A phenylalanine on a β-strand is the landmark of the site examined here, with charged and polar side chains scattered around it. The site belongs to a surface-adhesin protein E-like domain-containing protein from Pseudomonadota, and the sequence used may be a single domain of it. The binder is a nanobody (VHH) of 122 residues. All structures and all effects on binding described here come from computation, and none from experiment.

Target sequence: MNKLITVILGLLLSSACYASGNWVKIMENEDAVLFLDKDSITQTQVEHVKRAELIFNNKKNAYSTVTVYEINCKSKQDHRVKISDYEKADAQGKLLGSQVINEPLEPADQRAVDLICH

Starting nanobody sequence: QVQLAESGGGLVQAGGSLRLSCAASGRTYYLGSNGWFRQAPGKERDFVAGIGFFSGETYYADSVKGRFTITRDNYKNTLYLQMDSLKPEDTAVYYCKGRFISKKPSPIRIVWGQGTLVTVSS

A model of the two together, with the target as the first chain:
Amino acid sequence: MNKLITVILGLLLSSACYASGNWVKIMENEDAVLFLDKDSITQTQVEHVKRAELIFNNKKNAYSTVTVYEINCKSKQDHRVKISDYEKADAQGKLLGSQVINEPLEPADQRAVDLICH
Amino acid sequence: QVQLAESGGGLVQAGGSLRLSCAASGRTYYLGSNGWFRQAPGKERDFVAGIGFFSGETYYADSVKGRFTITRDNYKNTLYLQMDSLKPEDTAVYYCKGRFISKKPSPIRIVWGQGTLVTVSS
């Protein structure tokens, strides 16, 4: 009973589950929503380093961004390796452009660590 | 177009203080993480301090915790770095980084400032 209710409520609170399969909302404020695509999580060839795709939806317009992160689950640091911008929310519509990037490492958000590194 | 301009660098004796500013200009909506990075001679550009976009939480490199304070004035769209108890190893070019939402075909832009030199003498 409680287990099924919790699962249903979780699905109803996550728009990613209706639109894109296995997306988990990890953060939200009045300007934006951030989802993790759980099916995108992979182990890289570098020990402790995982790769994942995060979807940024802007609440003030329709644009969205898919960001490829690499996170070191031991040091708890990450950086972005690629950004792709889309015309519509949820990575929908026309691909507006992509950029391969090499950002310096920075502290990872703990919620992202909890979801990606387990 | 968005440009970032750092200011407030200079020469200071060990134990002293400096306040860096990073002013954003242009007609865009500012969204995303803001942070300070530094590059010492012969070294890679390293994280110093940042403010998380979603939660507003502040983050610091271990080497600066308790000595540096990052703040943001949303009214002036300016990022600050208060640097206290400065040490010679803090000598570096300091860069600010920001993320901006644009209404054009590249709606999220990563922008770096030109850098401001901080020299801490013994």

Residues are numbered sequentially along each chain, without an antibody numbering scheme. In the starting model, the landmark, target F56, touches F53 and F54 of the binder's CDR2 and I108 of its CDR3. Binder framework residues pack against target P104, E106 and P107, and binder K97 forms salt bridges with target E103 and E106. Each variant is built on, and compared with, the baseline, meaning the best design up to that point.

Applied to the starting design, the CDR3 substitutions R99L and I108V favor predicted binding. Binder R99 places its positive charge beside target R80, whereas leucine keeps that packing without the charge and also reaches target F56. Binder V108 retains the isoleucine's contacts with target F56 and T65 and adds a backbone hydrogen bond to the latter. Relief of repulsion is a plausible contributor, although the pose also shifts. This variant becomes the baseline.

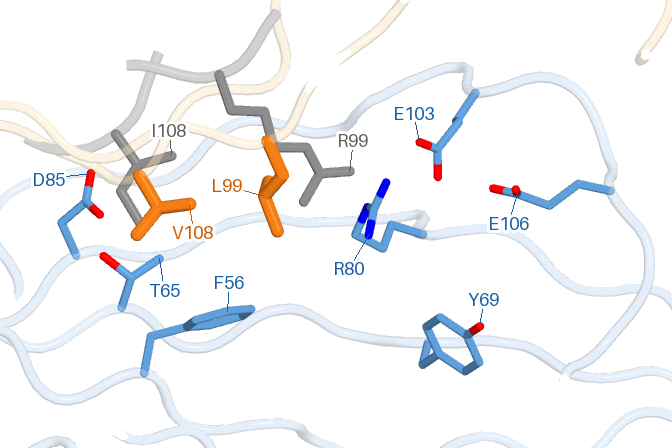
I108V and R99L near target F56, T65 and R80, with old side chains in gray, new ones in orange and target residues in blue. Dashes in these pictures mark polar contacts in a single prediction; the text follows the consensus of the predictions, so the two can differ.

Given L31Y, F54L, K104V and P107D, the model expects greatly diminished binding and finds no reliable pose. In the baseline, binder F54 is surrounded by target residues including I26, L54, Y69 and L115, which a leucine may contact less fully. The aspartate at binder position 107 also replaces a proline that rests on acidic target D85, so repulsion is possible. The baseline is retained.

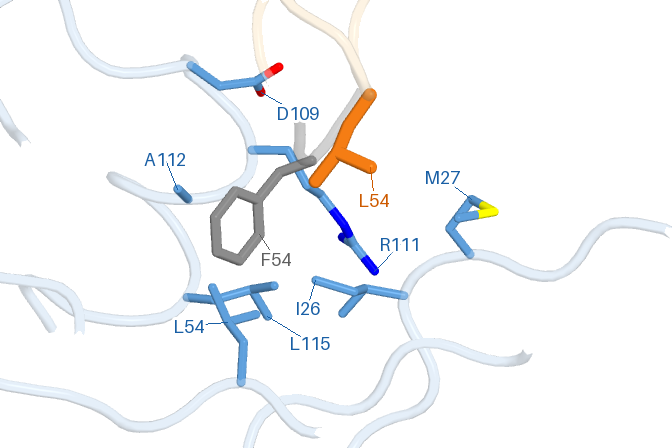
F54L with target I26, L54, D109, R111 and L115.

Following Y29R, G52L, F53L and Y59L, predicted binding is reduced, and the variant is set aside. Binder L52 gains packing on target D109, but three aromatic rings are gone. Binder R29 only grazes target D31, L53 loses target L54 and F56 while picking up M27, and L59 cannot make the tyrosine's hydrogen bond to the backbone of target Q110. These losses seem to outweigh the new packing.

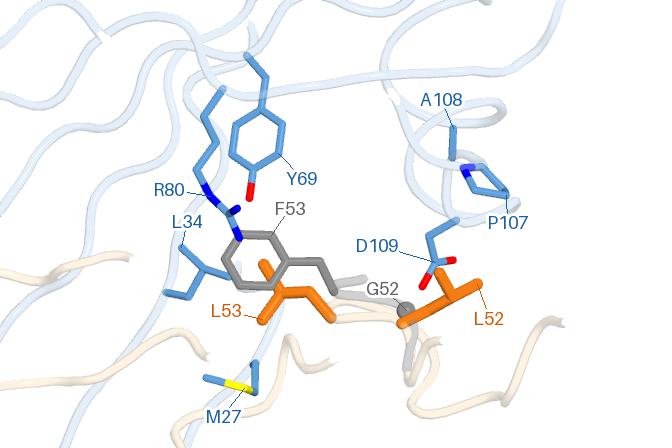
F53L and G52L with target M27, L34, Y69 and D109.

With Y30N and S55N, the computed affinity falls. Binder Y30 makes a backbone hydrogen bond to target N29, and binder S55 bonds to target D109 through both backbone and side chain. Each asparagine keeps only a marginal contact, which suggests that polarity alone cannot preserve a geometry-dependent bond. Neither substitution is kept.

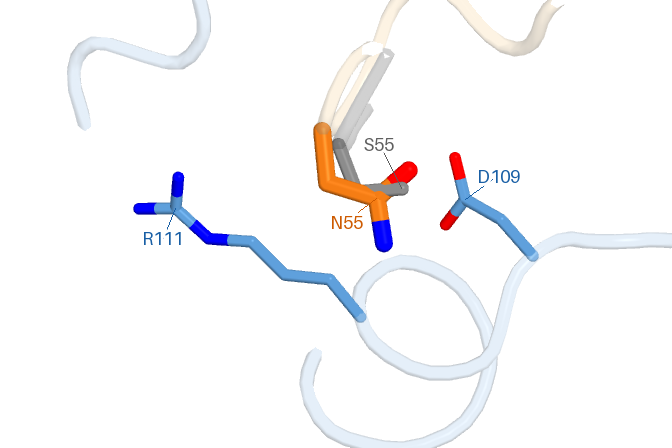
S55N beside target D109 and R111.

The variant carrying G52S, I101Y, P107L and V108T behaves in the model as a severely compromised binder. It cannot be placed with confidence, so there are no new contacts to interpret. The three CDR3 substitutions alter residues resting on target D31 and N58, on D85, and on F56 and T65, respectively, but the loss cannot be traced to any one change. The baseline stands.

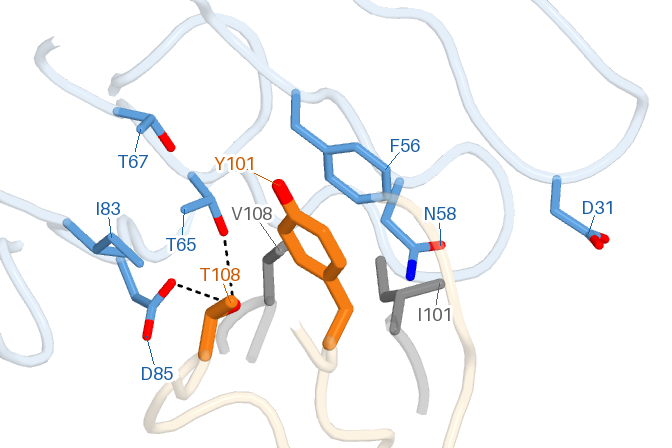
V108T and I101Y among target D31, F56, N58, T65 and D85.

Applied to the baseline, F53I, S55T, S106I and I110H strongly disfavor predicted binding. Binder I53 keeps only target L34 of the phenylalanine's three partners, T55 loses the serine's side-chain bond to target D109, and I106 remains peripheral. Binder H110 gains hydrogen bonds to target R80 and E103 but leaves target I83. The added polar bonds apparently do not offset the losses, and the set is discarded.

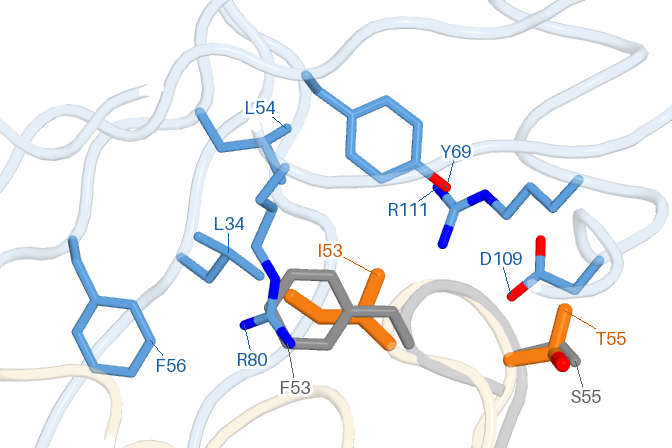
F53I and S55T with target L34, L54, F56, D109 and R111.

Given S55D and I101Y, the model expects much weaker binding, with no dependable arrangement of the two chains. In this baseline, binder S55 hydrogen-bonds to target D109, so an aspartate there could meet a like charge. The tyrosine also adds bulk where binder I101 packs on target D31 and N58. Either could matter, and the baseline is unchanged.

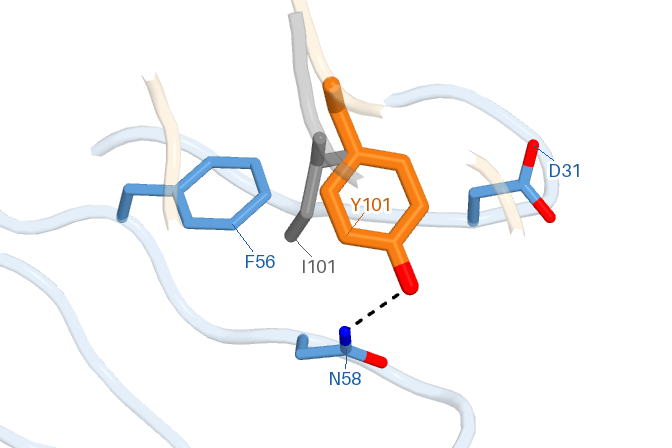
I101Y near target D31, F56 and N58.

Following Y29H, K104L, P105T and I110D, modelled binding is sharply reduced and the pose becomes uncertain. Binder Y29 and P105 ordinarily pack on target D31 and Y63, while K104 hardly engages the target. Binder I110 rests on target R80 and I83, and a carboxylate is probably a poor substitute against the latter's nonpolar side chain. None of the four is carried forward.

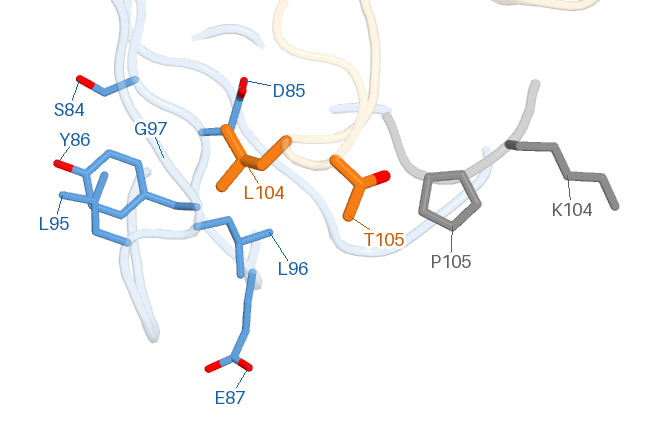
K104L and P105T near target D85, Y86, E87 and L96, with the variant laid onto the earlier design's pose.

With S33R, F53Y, I101Y and V108T, the predicted affinity rises, and all four enter the baseline. In CDR1, binder S33 has no stable partner, whereas arginine forms salt bridges with target D78 and E106. Binder Y53 trades packing on target L54 and F56 for a hydrogen bond to target Y69, and Y101 moves onto target F56 and T65. Binder T108, similar to valine in shape but bearing a hydroxyl, hydrogen-bonds to target T65 and D85 and adds backbone bonds to target D85 and Q99. Both I101Y and V108T also appear in an earlier losing variant, so their effect seems to depend on the accompanying changes.

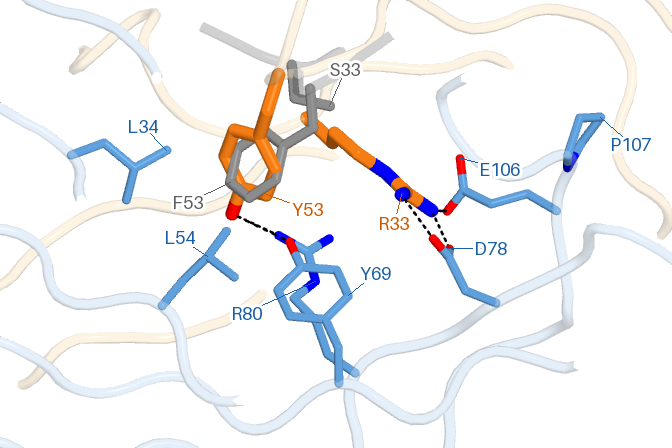
F53Y and S33R with target L34, Y69, D78 and E106.

The variant F54Y/T108L behaves as a far poorer binder in the prediction and is not adopted. Binder F54 has no consistent contact in the current baseline, and tyrosine gains one with target M27. Binder L108 packs on target F56 and T65 but makes none of the threonine's hydrogen bonds, while binder Y101 loses target T65. The missing polar network is the likelier cause.

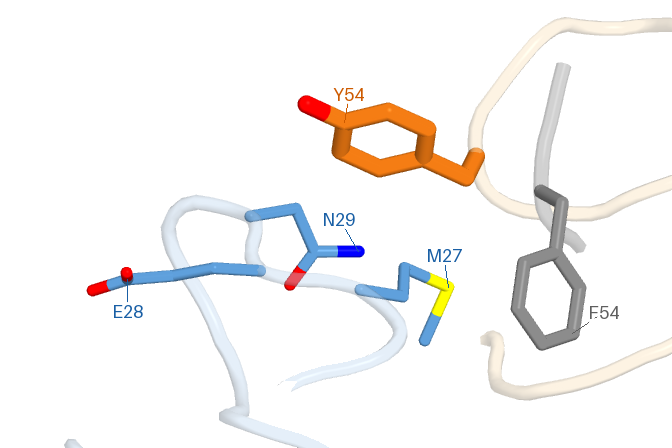
F54Y beside target M27, E28 and N29, with the old binder laid onto the new pose.

Applied to the baseline, L31T, G52D, S106R and P107L favor computed binding and are all carried forward. Binder R106 hydrogen-bonds to the backbone of target E87 and packs on target L96, where serine has no steady partner. Binder L107 extends over target D85, L96 and G97, well beyond the proline's glancing contact. Binder T31 stays on target F56, and D52 lies near the like-charged target D109. The pose shifts, giving binder E57 a salt bridge with target R111, while binder R33 loses target D78. Broader CDR3 contact may explain the gain, although P107L also belongs to an earlier losing combination.

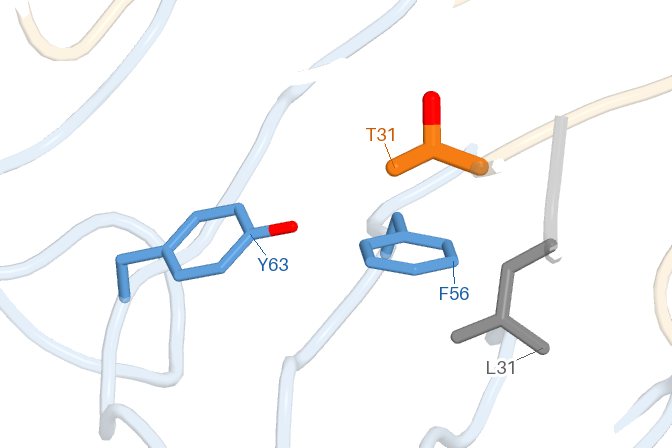
L31T near target F56 and Y63, with the old binder laid onto the new pose.

Given Y53R, F54V, E57W and L107K, the model expects diminished binding. Binder F54 now lies against target M27, E28, N29, A32, V33, L34 and F56, and the smaller valine reaches only the first three. Binder W57 forfeits the salt bridge with target R111, and K107 leaves the patch around target L96 for Q99. New bonds from binder R53 to target D31 and from V54 to target N29 apparently fail to compensate. The baseline is kept.

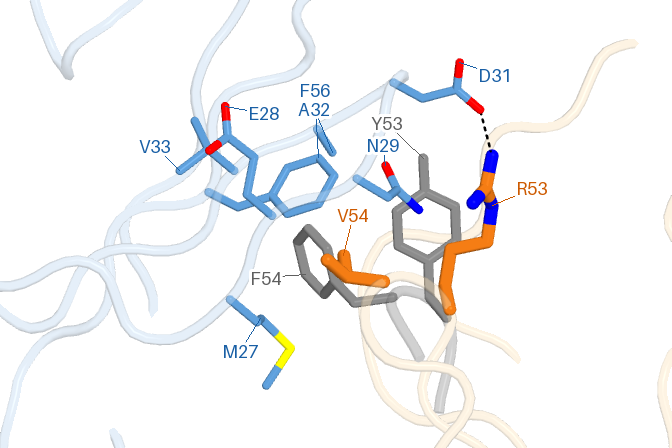
F54V and Y53R with target M27, N29, D31, A32 and F56.

Following L99F and R106F, predicted binding is greatly reduced, and both are dropped. Binder F99 keeps target R80 and adds target I83, so its contacts show no obvious defect. Binder F106, however, loses both the bond to target E87 and the packing on target L96. A phenyl ring has no hydrogen-bond donor, which makes this the more plausible source of the decline.

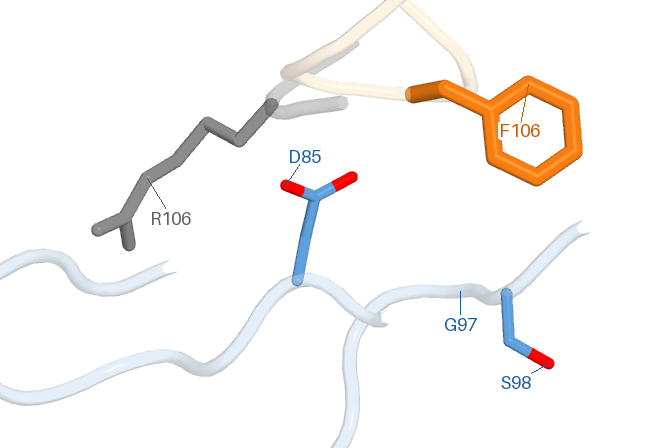
R106F near target D85, G97 and S98, with the old binder laid onto the new pose.

With T31A, F54S, Y59E and R106E, the modelled affinity falls steeply, and no credible complex emerges. Two substitutions shrink binder side chains that touch target F56, including the extensively packed F54. The other two put glutamates near acidic residues, since binder Y59 bonds to target D109 and binder R106 to the backbone of target E87. Lost packing and repulsion may both contribute. The baseline remains in place.

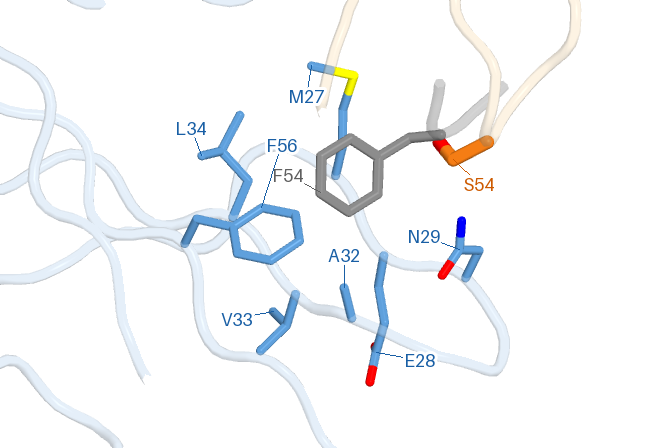
F54S with target M27, A32, V33, L34 and F56, with the variant laid onto the earlier design's pose.

The variant N34M/S55D behaves as an improved binder in the model and becomes the baseline. Binder position 34 has no lasting target contact before or after, so any effect there is presumably indirect. Binder S55 only brushes target R111, whereas aspartate forms a salt bridge with it. S55D is also part of a losing variant from when this position bonded to target D109, suggesting that its value depends on which charge the pose presents.

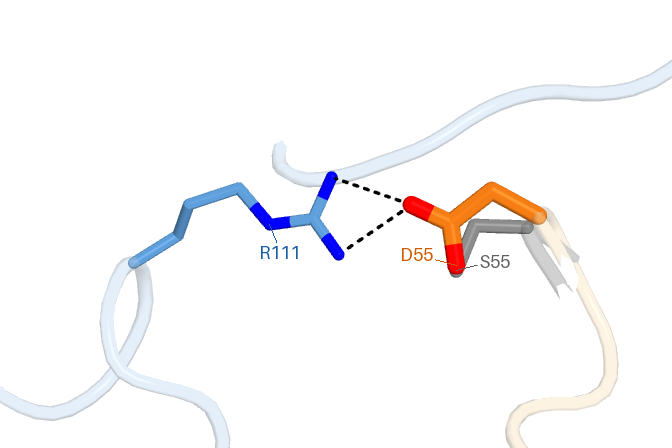
S55D beside target R111.

Applied to the baseline, R33I, Y53W, K103E and R106G strongly disfavor predicted binding and are not kept. Binder I33 loses the salt bridge with target E106 and the bond to the backbone of target P107, while G106 loses its hold on target E87 and L96. Binder W53 exchanges target F56 for D31, and position 103 stays peripheral. Removal of two well-paired arginines is the simplest interpretation.

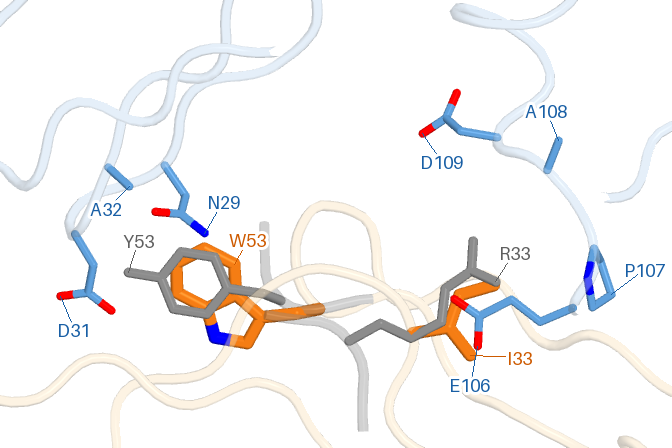
Y53W and R33I with target N29, D31, A32, E106 and P107.

The best design overall is the N34M/S55D variant. It has a confidently modelled interface and is predicted to bind far better than the starting nanobody. Its accumulated substitutions are L31T, S33R, N34M, G52D, F53Y, S55D, R99L, I101Y, S106R, P107L and I108T.

Final nanobody sequence: QVQLAESGGGLVQAGGSLRLSCAASGRTYYTGRMGWFRQAPGKERDFVAGIDYFDGETYYADSVKGRFTITRDNYKNTLYLQMDSLKPEDTAVYYCKGLFYSKKPRLTRIVWGQGTLVTVSS

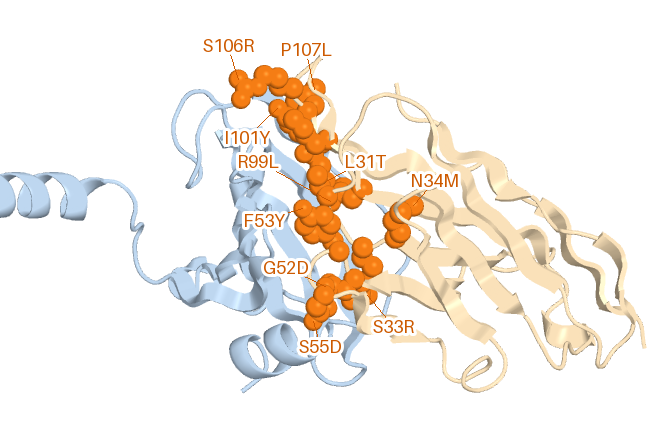
The whole final complex, with the target in pale blue, the binder in pale orange and side chains that differ from the start as orange spheres.

For this target, the predictions favor aromatic packing around target F56, supported by matched charges and hydrogen bonds, although substitutions made in groups leave individual contributions uncertain. Binder F54 and Y53 cover target F56 and the neighboring strand surface, Y101 meets target Y63, and Y59 joins the unchanged framework contacts along target P104 to P107. Nonpolar side chains suit binder positions 99, 107 and 110, facing target R80, L96 and I83, respectively. A small hydroxyl-bearing residue at binder position 108 links target T65 and D85. Positive charges at binder positions 33 and 97 complement target E106 and E103, arginine at 106 reaches the backbone of target E87, and acids at 55 and 57 pair with target R111.

The predictions generally disfavor sets that replace binder F54, remove the arginines at binder positions 33 or 106, give up the hydrogen bonds of binder T108, or put polar residues at binder position 110. Like charges deserve caution but are not prohibitive, since binder K97 remains near target R80, and binder D52 and E57 near target D109. Because the pose moves as the sequence changes, each substitution is best judged against the target residues it currently faces.